The starting design was an 89-residue minibinder that sat against a bacterial lactoylglutathione lyase, pairing two of its strands with strands of the target. Structures and binding changes alike were computed, not measured in the lab.

Target sequence: MIDHVSIKVSDLEESRKFYEKAFESLDYKIDFGELGVFWAFDVKKGLFEIIQANKDEEVMPIHVAFRVNSKRLVDSFYRSAIEAGGKDNGKPEPCPEYTKTYYAGFVFDPDGHNIEVMMD

Starting binder sequence: MVEIRNRDFVVVLFLERNGDGKDLHIRIYDVDDDSGDYEEEVFEDLPPDTEPSVLFDAEDDDDDVRVVAVQDAPRRRYALASLRDLRRR

Computed backbone of the complex, before any changes:
Amino acid sequence: MIDHVSIKVSDLEESRKFYEKAFESLDYKIDFGELGVFWAFDVKKGLFEIIQANKDEEVMPIHVAFRVNSKRLVDSFYRSAIEAGGKDNGKPEPCPEYTKTYYAGFVFDPDGHNIEVMMD
Amino acid sequence: MVEIRNRDFVVVLFLERNGDGKDLHIRIYDVDDDSGDYEEEVFEDLPPDTEPSVLFDAEDDDDDVRVVAVQDAPRRRYALASLRDLRRR
């Protein structure tokens, strides 16, 4: 269905370093890009792109969630993202208010984008 | 702004400030249509902590682009729309 999700970031190289580090445990790696313009991460069934915002462009926070297949991957993503300089927005834990088996962690990226990794 | 693409559509989500709140714009462009035309839905006067949300779901062929509002505490989700619902109009 979805083969491509793109978000704007205020400092492309800062965000590239963050996502490369945060995504290491998920094996989501840069597939291609253009310095100063964008980077595309292969997130297994599609592309996640970070795109350099224009100097006058306000980057308003959004939320992206990535489904994985184990609690260990959720935990590892959260740990790596915090180590990459992300801000805590919810340590990995069950979220039964969503579904009975929902387990998720949340981290803010450098622009305040709310990045979630989850399983259920 | 979030841009979401599949084989048939490009969906652009963006927020505009409106006084103390936010308006969420959802624009749907047909990939095959070079005119720049789009269908649009606007959700007005959303809470200021509203974030448009996309789930990247690798495991579900039946999955859809879902647009929800996320409130930062206690991370409640309010369903606003899905691509299937918007296309039924």
């Amino acid at each position: 269905m979805i083969d491509h999700v793109s978000i704007k970031v205020s400092d492309l190289e800062e965000s590239r370093k963050f996502y490369e580090k945060a995504f290491e445990s998920l094996d989501y790696k840069i597939d291609f890009g253009e310095l100063g313009v964008f980077w595309a991460f292969d997130v297994k069934k599609g592309l996640f792109e970070i795109i350099q915002a224009n100097k006058d462009e306000e980057v308003m926070p959004i939320h992206v969630a990535f489904r994985v297949n184990s609690k260990r991957l959720v935990d590892s993503f959260y740990r790596s993202a915090i180590e990459a300089g992300g801000k805590d927005n919810g340590k990995p834990e069950p979220c039964p208010e969503y579904t009975k088996t929902y387990y998720a962690g949340f981290v803010f990226d450098p622009d305040g984008h709310n990045i979630e990794v989850m399983m259920d | 702004m979030v841009e979401i693409r599949n084989r048939d559509f490009v969906v652009v989500l963006f927020l505009e400030r409106n006084g103390d709140g936010k308006d969420l714009h959802i624009r749907i462009y047909d990939v095959d249509d070079d005119s720049g035309d789009y269908e649009e839905e606007v959700f007005e006067d959303l809470p200021p902590d509203t974030e448009p949300s996309v789930l990247f779901d690798a495991e579900d062929d039946d999955d859809d682009v879902r647009v929800v509002a996320v409130q930062d505490a206690p991370r409640r989700r309010y369903a606003l729309a899905s691509l299937r619902d918007l296309r039924r109009r």

Binder strand 1 made backbone hydrogen bonds with target Asp3, His4 and Ser6, and strand 5 did so with target His63, Ala65 and Arg67. Arginines on strand 7 reached target Tyr98 and Phe106. Below, residues belong to the binder unless marked as the target's.

The first variant combined Leu55Arg and Arg77Gln. Leu55 had rested on target Ala65, while Arg77 had engaged target Tyr98, Tyr102 and Glu116. When we introduced both, predicted binding held steady, and neither was kept. Gln77 lost a salt bridge and a hydrogen bond, while Arg55 bonded to target Tyr102 but approached the like-charged target Arg67. Gains and losses may have cancelled.

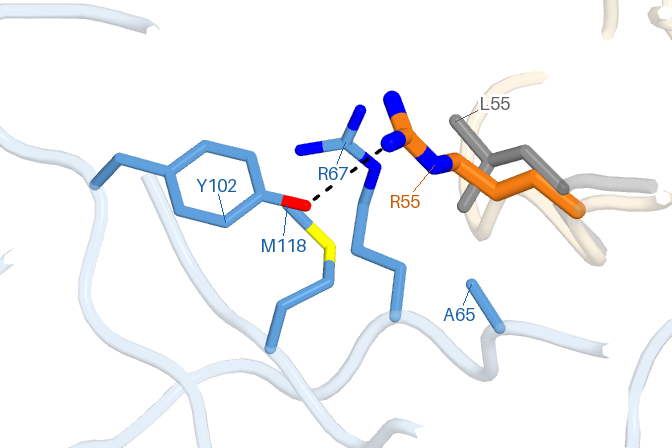
Leu55Arg near target Ala65, Arg67 and Tyr102, with the old side chain gray, the new one orange and target residues blue. Each close-up shows one of several predicted models, with close polar atoms joined by dashes; some don't hold up in repeat predictions, and the text doesn't count them.

Val2Ala and Leu55Phe replaced strand residues lying against target Ile62 and Ala65, respectively. The change was neutral for predicted binding and was set aside. Ala2 only grazed the target, whereas Phe55 preserved the contact with target Ala65, suggesting room there for a larger hydrophobic group.

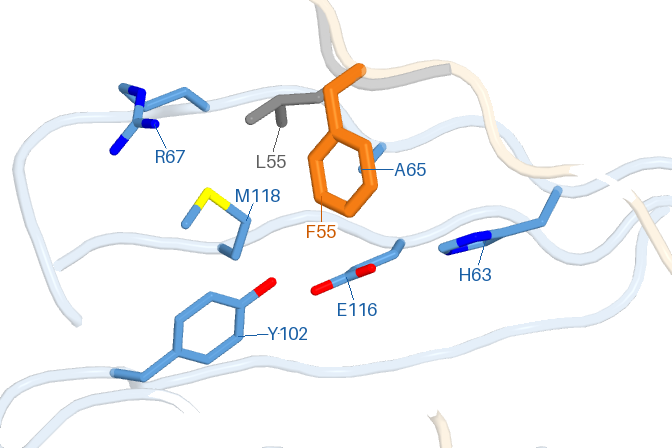
Leu55Phe among target Ala65, Tyr102 and Met118.

Val54Asn altered a strand 5 residue whose backbone bonded to target His63 and Ala65. Predicted affinity showed a steep decline from the starting design. No reliable bound arrangement emerged, so new contacts could not be read. Asparagine is polar and favors strands less than valine, which may have undermined the pairing.

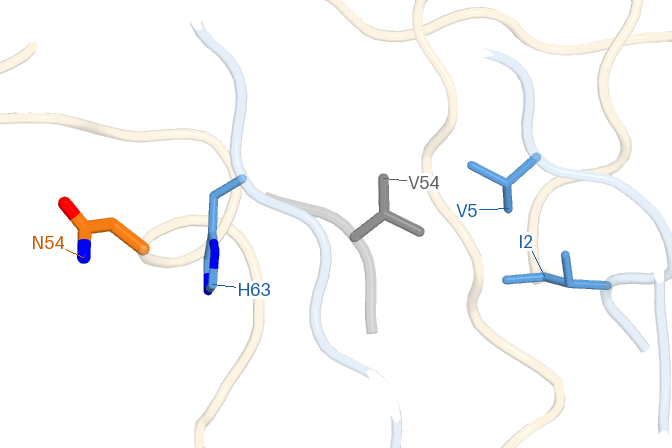
Val54Asn laid onto the earlier pose, near target Ile2, Val5 and His63.

Val2Leu lengthened the strand 1 side chain touching target Ile62. Modelled binding improved, making this the best design so far. Leu2 retained that contact, and Val54 now met target Val5 and Val64. Leucine probably filled this hydrophobic patch more fully.

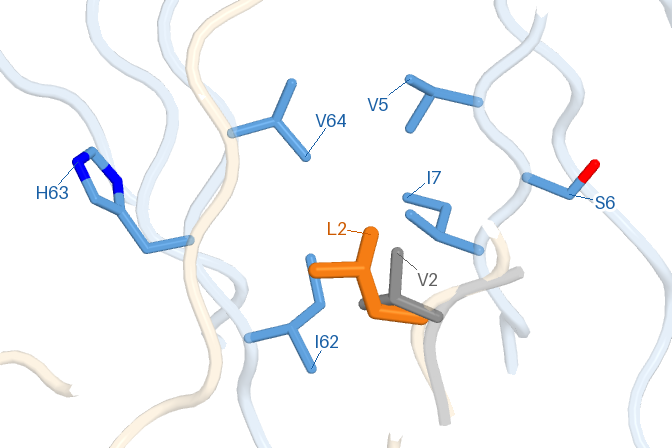
Val2Leu beside target Val5, Ile62 and Val64.

Leu2Ala came with Arg17Phe. Leu2 had touched target Ile62, and Arg17, on strand 2, had formed a salt bridge with target Glu58 and leaned on target Met60. With both introduced, we saw far looser predicted binding and no dependable pose. Since an earlier variant had tolerated Ala2, the lost arginine was the likelier cause, though it was not tested alone.

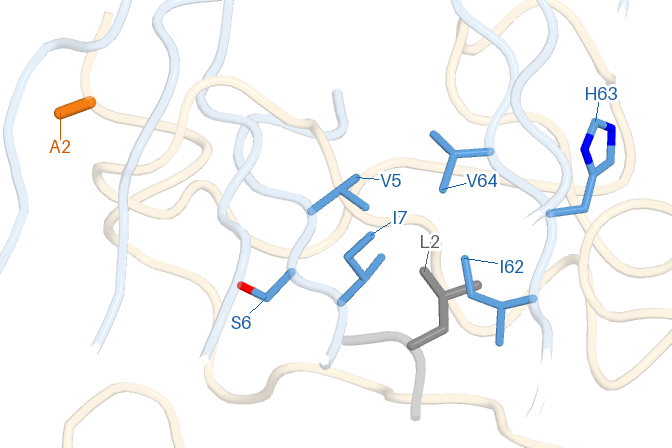
Leu2Ala laid onto the earlier pose, near target Ile7 and Ile62.

Glu3Leu and Ser53Gly involved both pairing strands: Glu3 had shared a backbone bond with target Ser6, and Ser53 had lain against target His63. The change helped predicted binding, and both replacements joined Leu2 in the best design so far. Leu3 kept the backbone bond, Gly53 scarcely reached the histidine, and Met1 gained a backbone bond to target Lys8. Removing the serine side chain may have let the strands settle together.

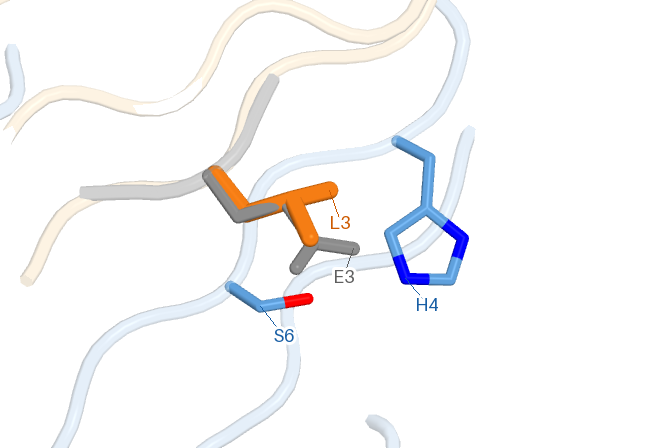
Glu3Leu beside target His4 and Ser6.

Glu59Leu changed a loop residue with no lasting target contact. Computed affinity fell far below the best design so far. Leu59 found no partner either, while Ala58 lost target Lys45 and Asp62 lost its backbone bond to target Met1. The effect was probably indirect, through the loop's shape or charge.

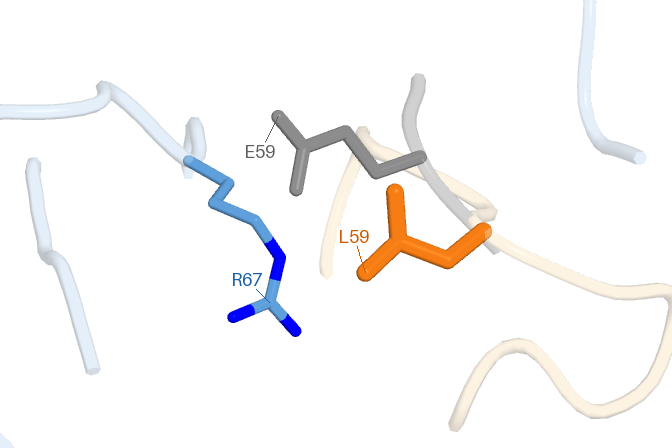
Glu59Leu with target Arg67.

Arg7Trp and Leu15Asn replaced a loop residue grazing target Met1 and a strand 2 residue resting on target Met60. Predicted binding deteriorated sharply. Trp7 remained peripheral, and Asn15 hardly reached target Met60. Losing hydrophobic cover for that methionine was a plausible cause, but the replacements were not separated.

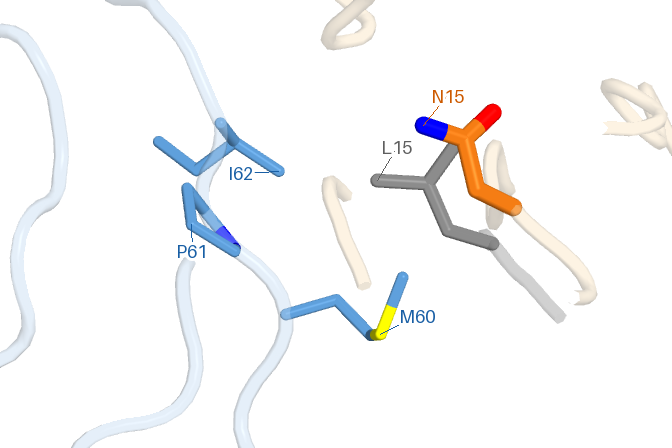
Leu15Asn near target Met60, Pro61 and Ile62.

Phe56Leu was paired with Arg76Leu. Phe56, on strand 5, had nestled among target residues including Ile2, Val5, Val43, Leu47, Phe48 and Phe66; Arg76 had only brushed target Tyr98. Introducing the pair gave much looser modelled binding. Leu76 stayed marginal, while Leu56 reached only part of the pocket and lost the backbone bond to target Arg67. Leucine was probably too small to substitute for the ring.

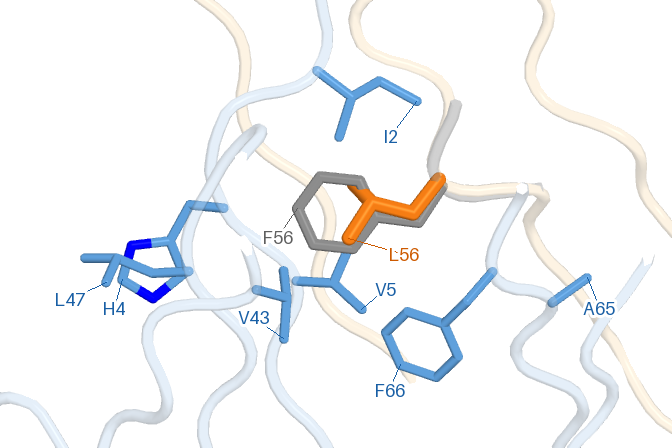
Phe56Leu among target Ile2, Val5, Val43 and Phe66.

Asn6Tyr enlarged a loop residue that had skimmed target Met1, Ile2 and Asp3. The change badly hurt predicted binding. Tyr6 settled against target Met1 and Ile2, but Phe56 lost touch with target Asp3 and His4. The new ring may have displaced the target's N-terminal segment from around Phe56.

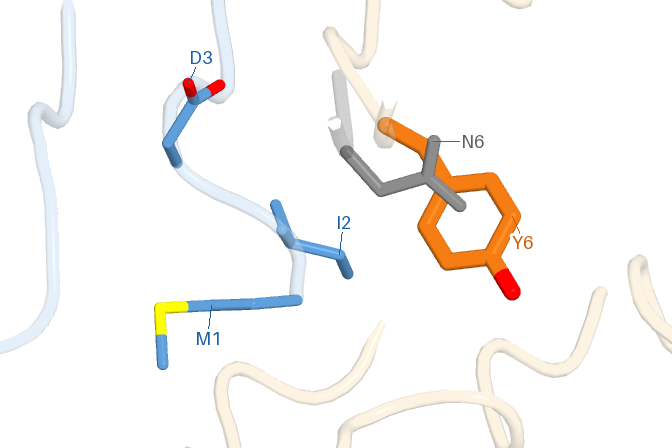
Asn6Tyr beside target Met1, Ile2 and Asp3.

Arg75Asp reversed a charge on strand 7, where arginine had hydrogen-bonded to target Asn89 and lain against target Tyr98 and Phe106. Expected affinity declined from the best design so far. Asp75 made no persistent contact, and Arg77 lost its bond to target Tyr102. Aspartate seemed too short to span the gap.

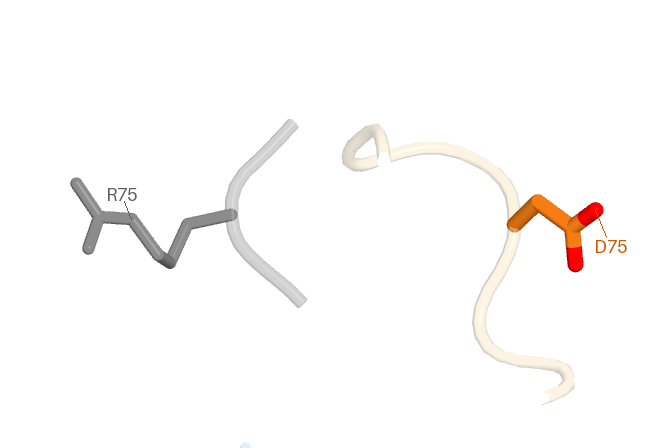
Arg75Asp with the old binder laid onto the new pose and no target residue close enough to draw.

Asp57Pro replaced the loop residue just after strand 5, which had formed a salt bridge with target Arg67. Computed binding deteriorated greatly. Pro57 touched target Lys45 instead. The missing charge pair probably mattered, and proline may also have constrained the backbone next to Phe56.

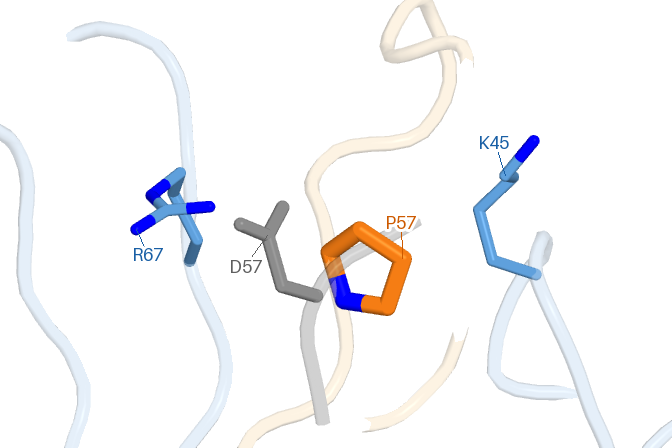
Asp57Pro with target Lys45 and Arg67.

Arg7Asp and Asp63Tyr changed loop residues near target Met1, which Arg7 had grazed and whose backbone Asp63 had hydrogen-bonded. When we introduced them, predicted binding became far looser. The binder could not be placed with confidence, so contacts offered no explanation.

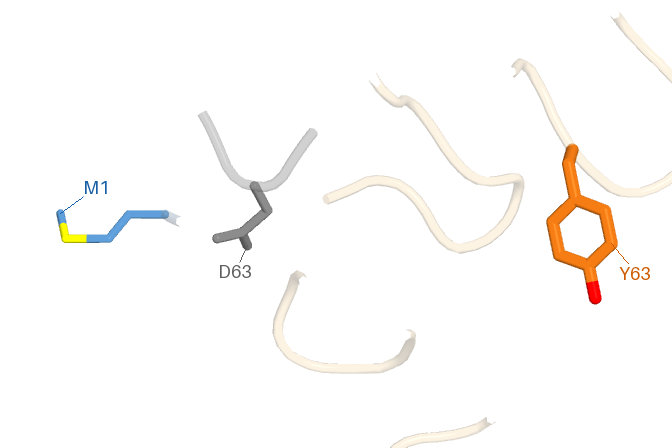
Asp63Tyr laid onto the earlier pose, beside target Met1.

Glu51Phe altered a strand 5 residue that had touched target Ile62 and hydrogen-bonded to target Asn114. The change hurt modelled binding severely. Phe51 lay against target Pro61 instead, and Lys22 lost target Met60. The site appeared to need a hydrogen-bonding group, which phenylalanine's side chain lacks.

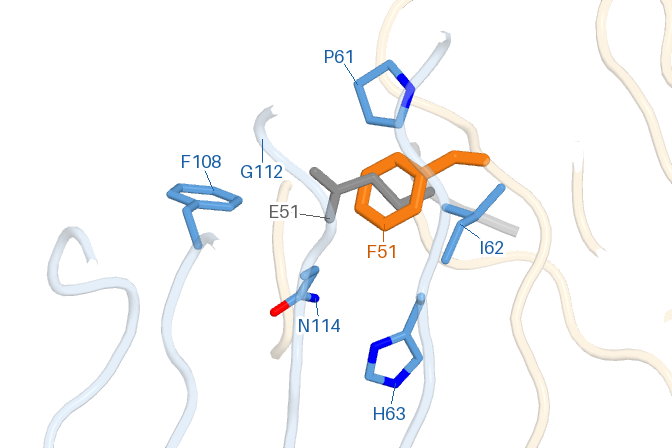
Glu51Phe near target Pro61, Ile62 and Asn114.

Asp60Phe replaced a loop residue in faint contact with target Met1. Predicted affinity dropped below the best design so far. Phe60 reached target Ile2, but Ala58 lost target Lys45 and Glu51 no longer rested against target Asn114. The new hydrophobic contact apparently did not repay the disturbance to this acidic loop.

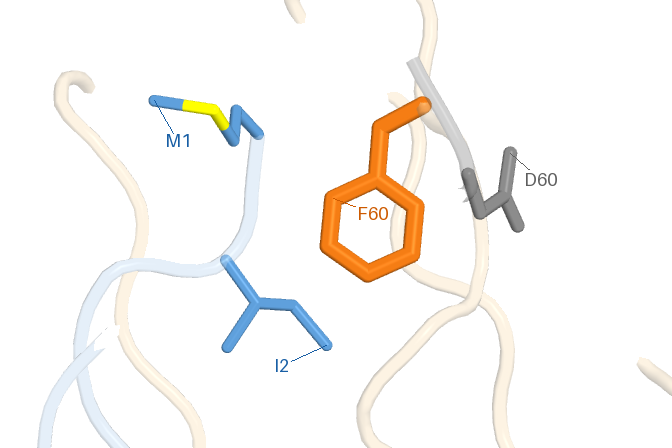
Asp60Phe near target Met1 and Ile2, with the old binder laid onto the new pose.

Val54Ile and Phe56Ile changed strand 5 residues whose backbones had bonded to target His63, Ala65 and Arg67, with Phe56 also filling the pocket. Binding was predicted to deteriorate markedly. Ile54 kept its backbone bonds and touched target Val5, but Ile56 lost much of the pocket and the bond to target Arg67. As with leucine, the missing ring was the likely, though unisolated, cause.

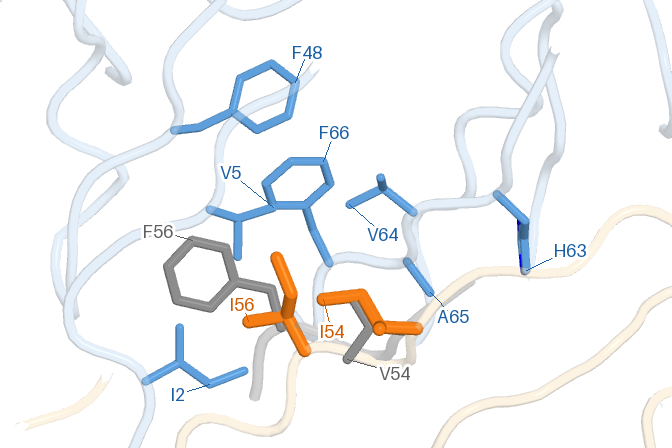
Phe56Ile and Val54Ile among target Ile2, Val5, Val64 and Phe66.

Gly53Ser restored the original residue where glycine had only skirted target His63. On introducing it, we saw looser predicted binding. Ser53 hydrogen-bonded to that histidine, yet Glu51 lost its packing against target Asn114. This reversal isolated a benefit of glycine, perhaps because a close fit was worth more than the extra bond.

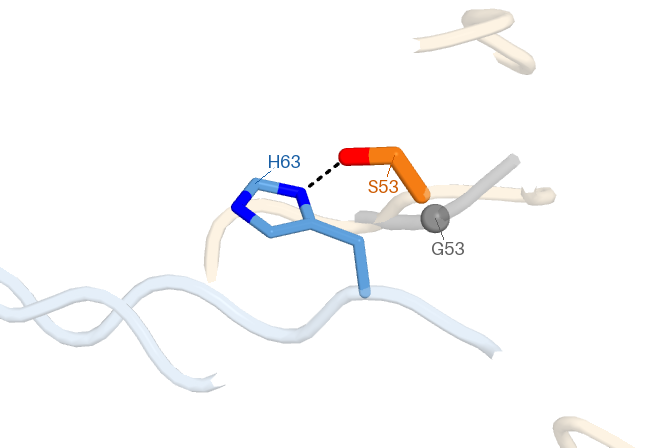
Gly53Ser beside target His63.

Leu55Gln put an amide where leucine had touched target Ala65 and Met118. The change greatly hurt computed binding. Gln55 kept only the alanine contact, and Asp57 lost its salt bridge to target Arg67. Earlier paired variants had tolerated phenylalanine and arginine here, so glutamine perhaps lacked the packing surface of a ring or a longer chain.

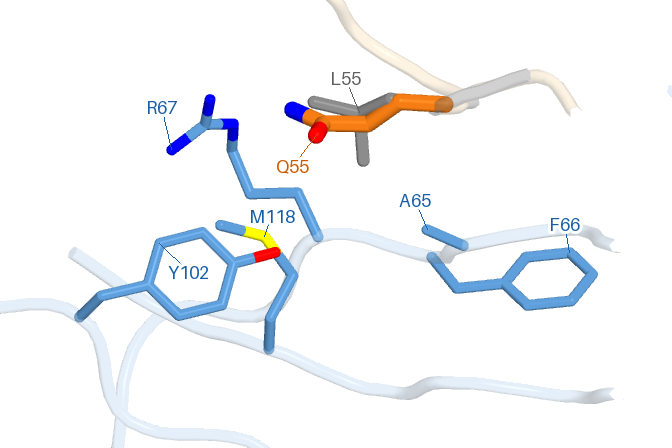
Leu55Gln among target Ala65, Arg67 and Met118.

Ala58Pro and Pro74Arg altered separate loops: Ala58 had touched target Lys45, while Pro74 had no stable partner. Predicted affinity improved over the best design so far, and both were kept. Pro58 retained the lysine contact. Arg74 formed salt bridges with target Glu93 and Glu97, lay against target Phe106 and bonded through its backbone to target Tyr98. Matching this acidic patch probably helped, although loop stiffening by Pro58 could also have contributed.

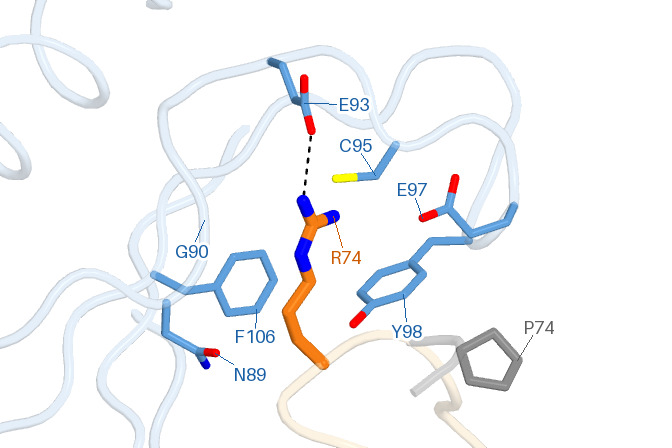
Pro74Arg near target Glu93, Glu97, Tyr98 and Phe106, with the old binder laid onto the new pose.

That variant was the overall best. It carried Val2Leu, Glu3Leu, Ser53Gly, Ala58Pro and Pro74Arg, had a confidently modelled interface and was predicted to bind far better than the start.

Final binder sequence: MLLIRNRDFVVVLFLERNGDGKDLHIRIYDVDDDSGDYEEEVFEDLPPDTEPGVLFDPEDDDDDVRVVAVQDARRRRYALASLRDLRRR

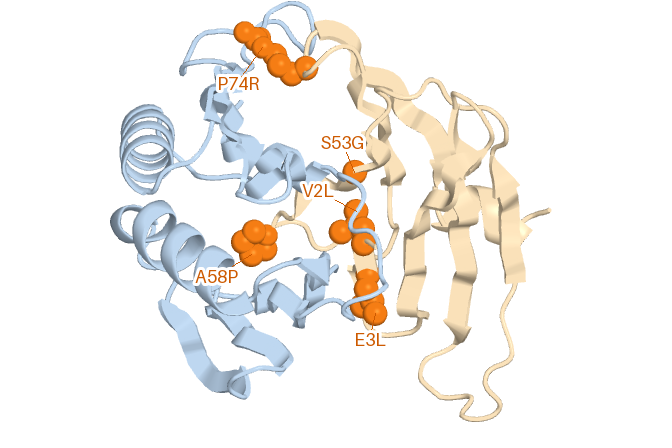
The final complex, with the target pale blue, the binder pale orange and side chains differing from the start as orange spheres.

For this target, the predictions favored backbone pairing through binder strands 1 and 5, supported by well-fitted side chains: leucine at 2 against target Ile62, glycine at 53, a strand-forming valine at 54, a sizeable packing residue such as leucine at 55, and an aromatic ring at 56 in the hydrophobic pocket. Around that core, they favored Glu51 bonding to target Asn114, Asp57 pairing with target Arg67, and a long arginine at 75. Paired replacements also suggested value in Leu15 on target Met60, Arg17 opposite target Glu58, and Arg74 facing target Glu93 and Glu97. The choices to avoid were amides at 54 or 55, smaller aliphatic residues at 56, a bulky ring at 6, and hydrophobic replacements for the acids at 51, 57, 59 and 60, even where these created a new contact.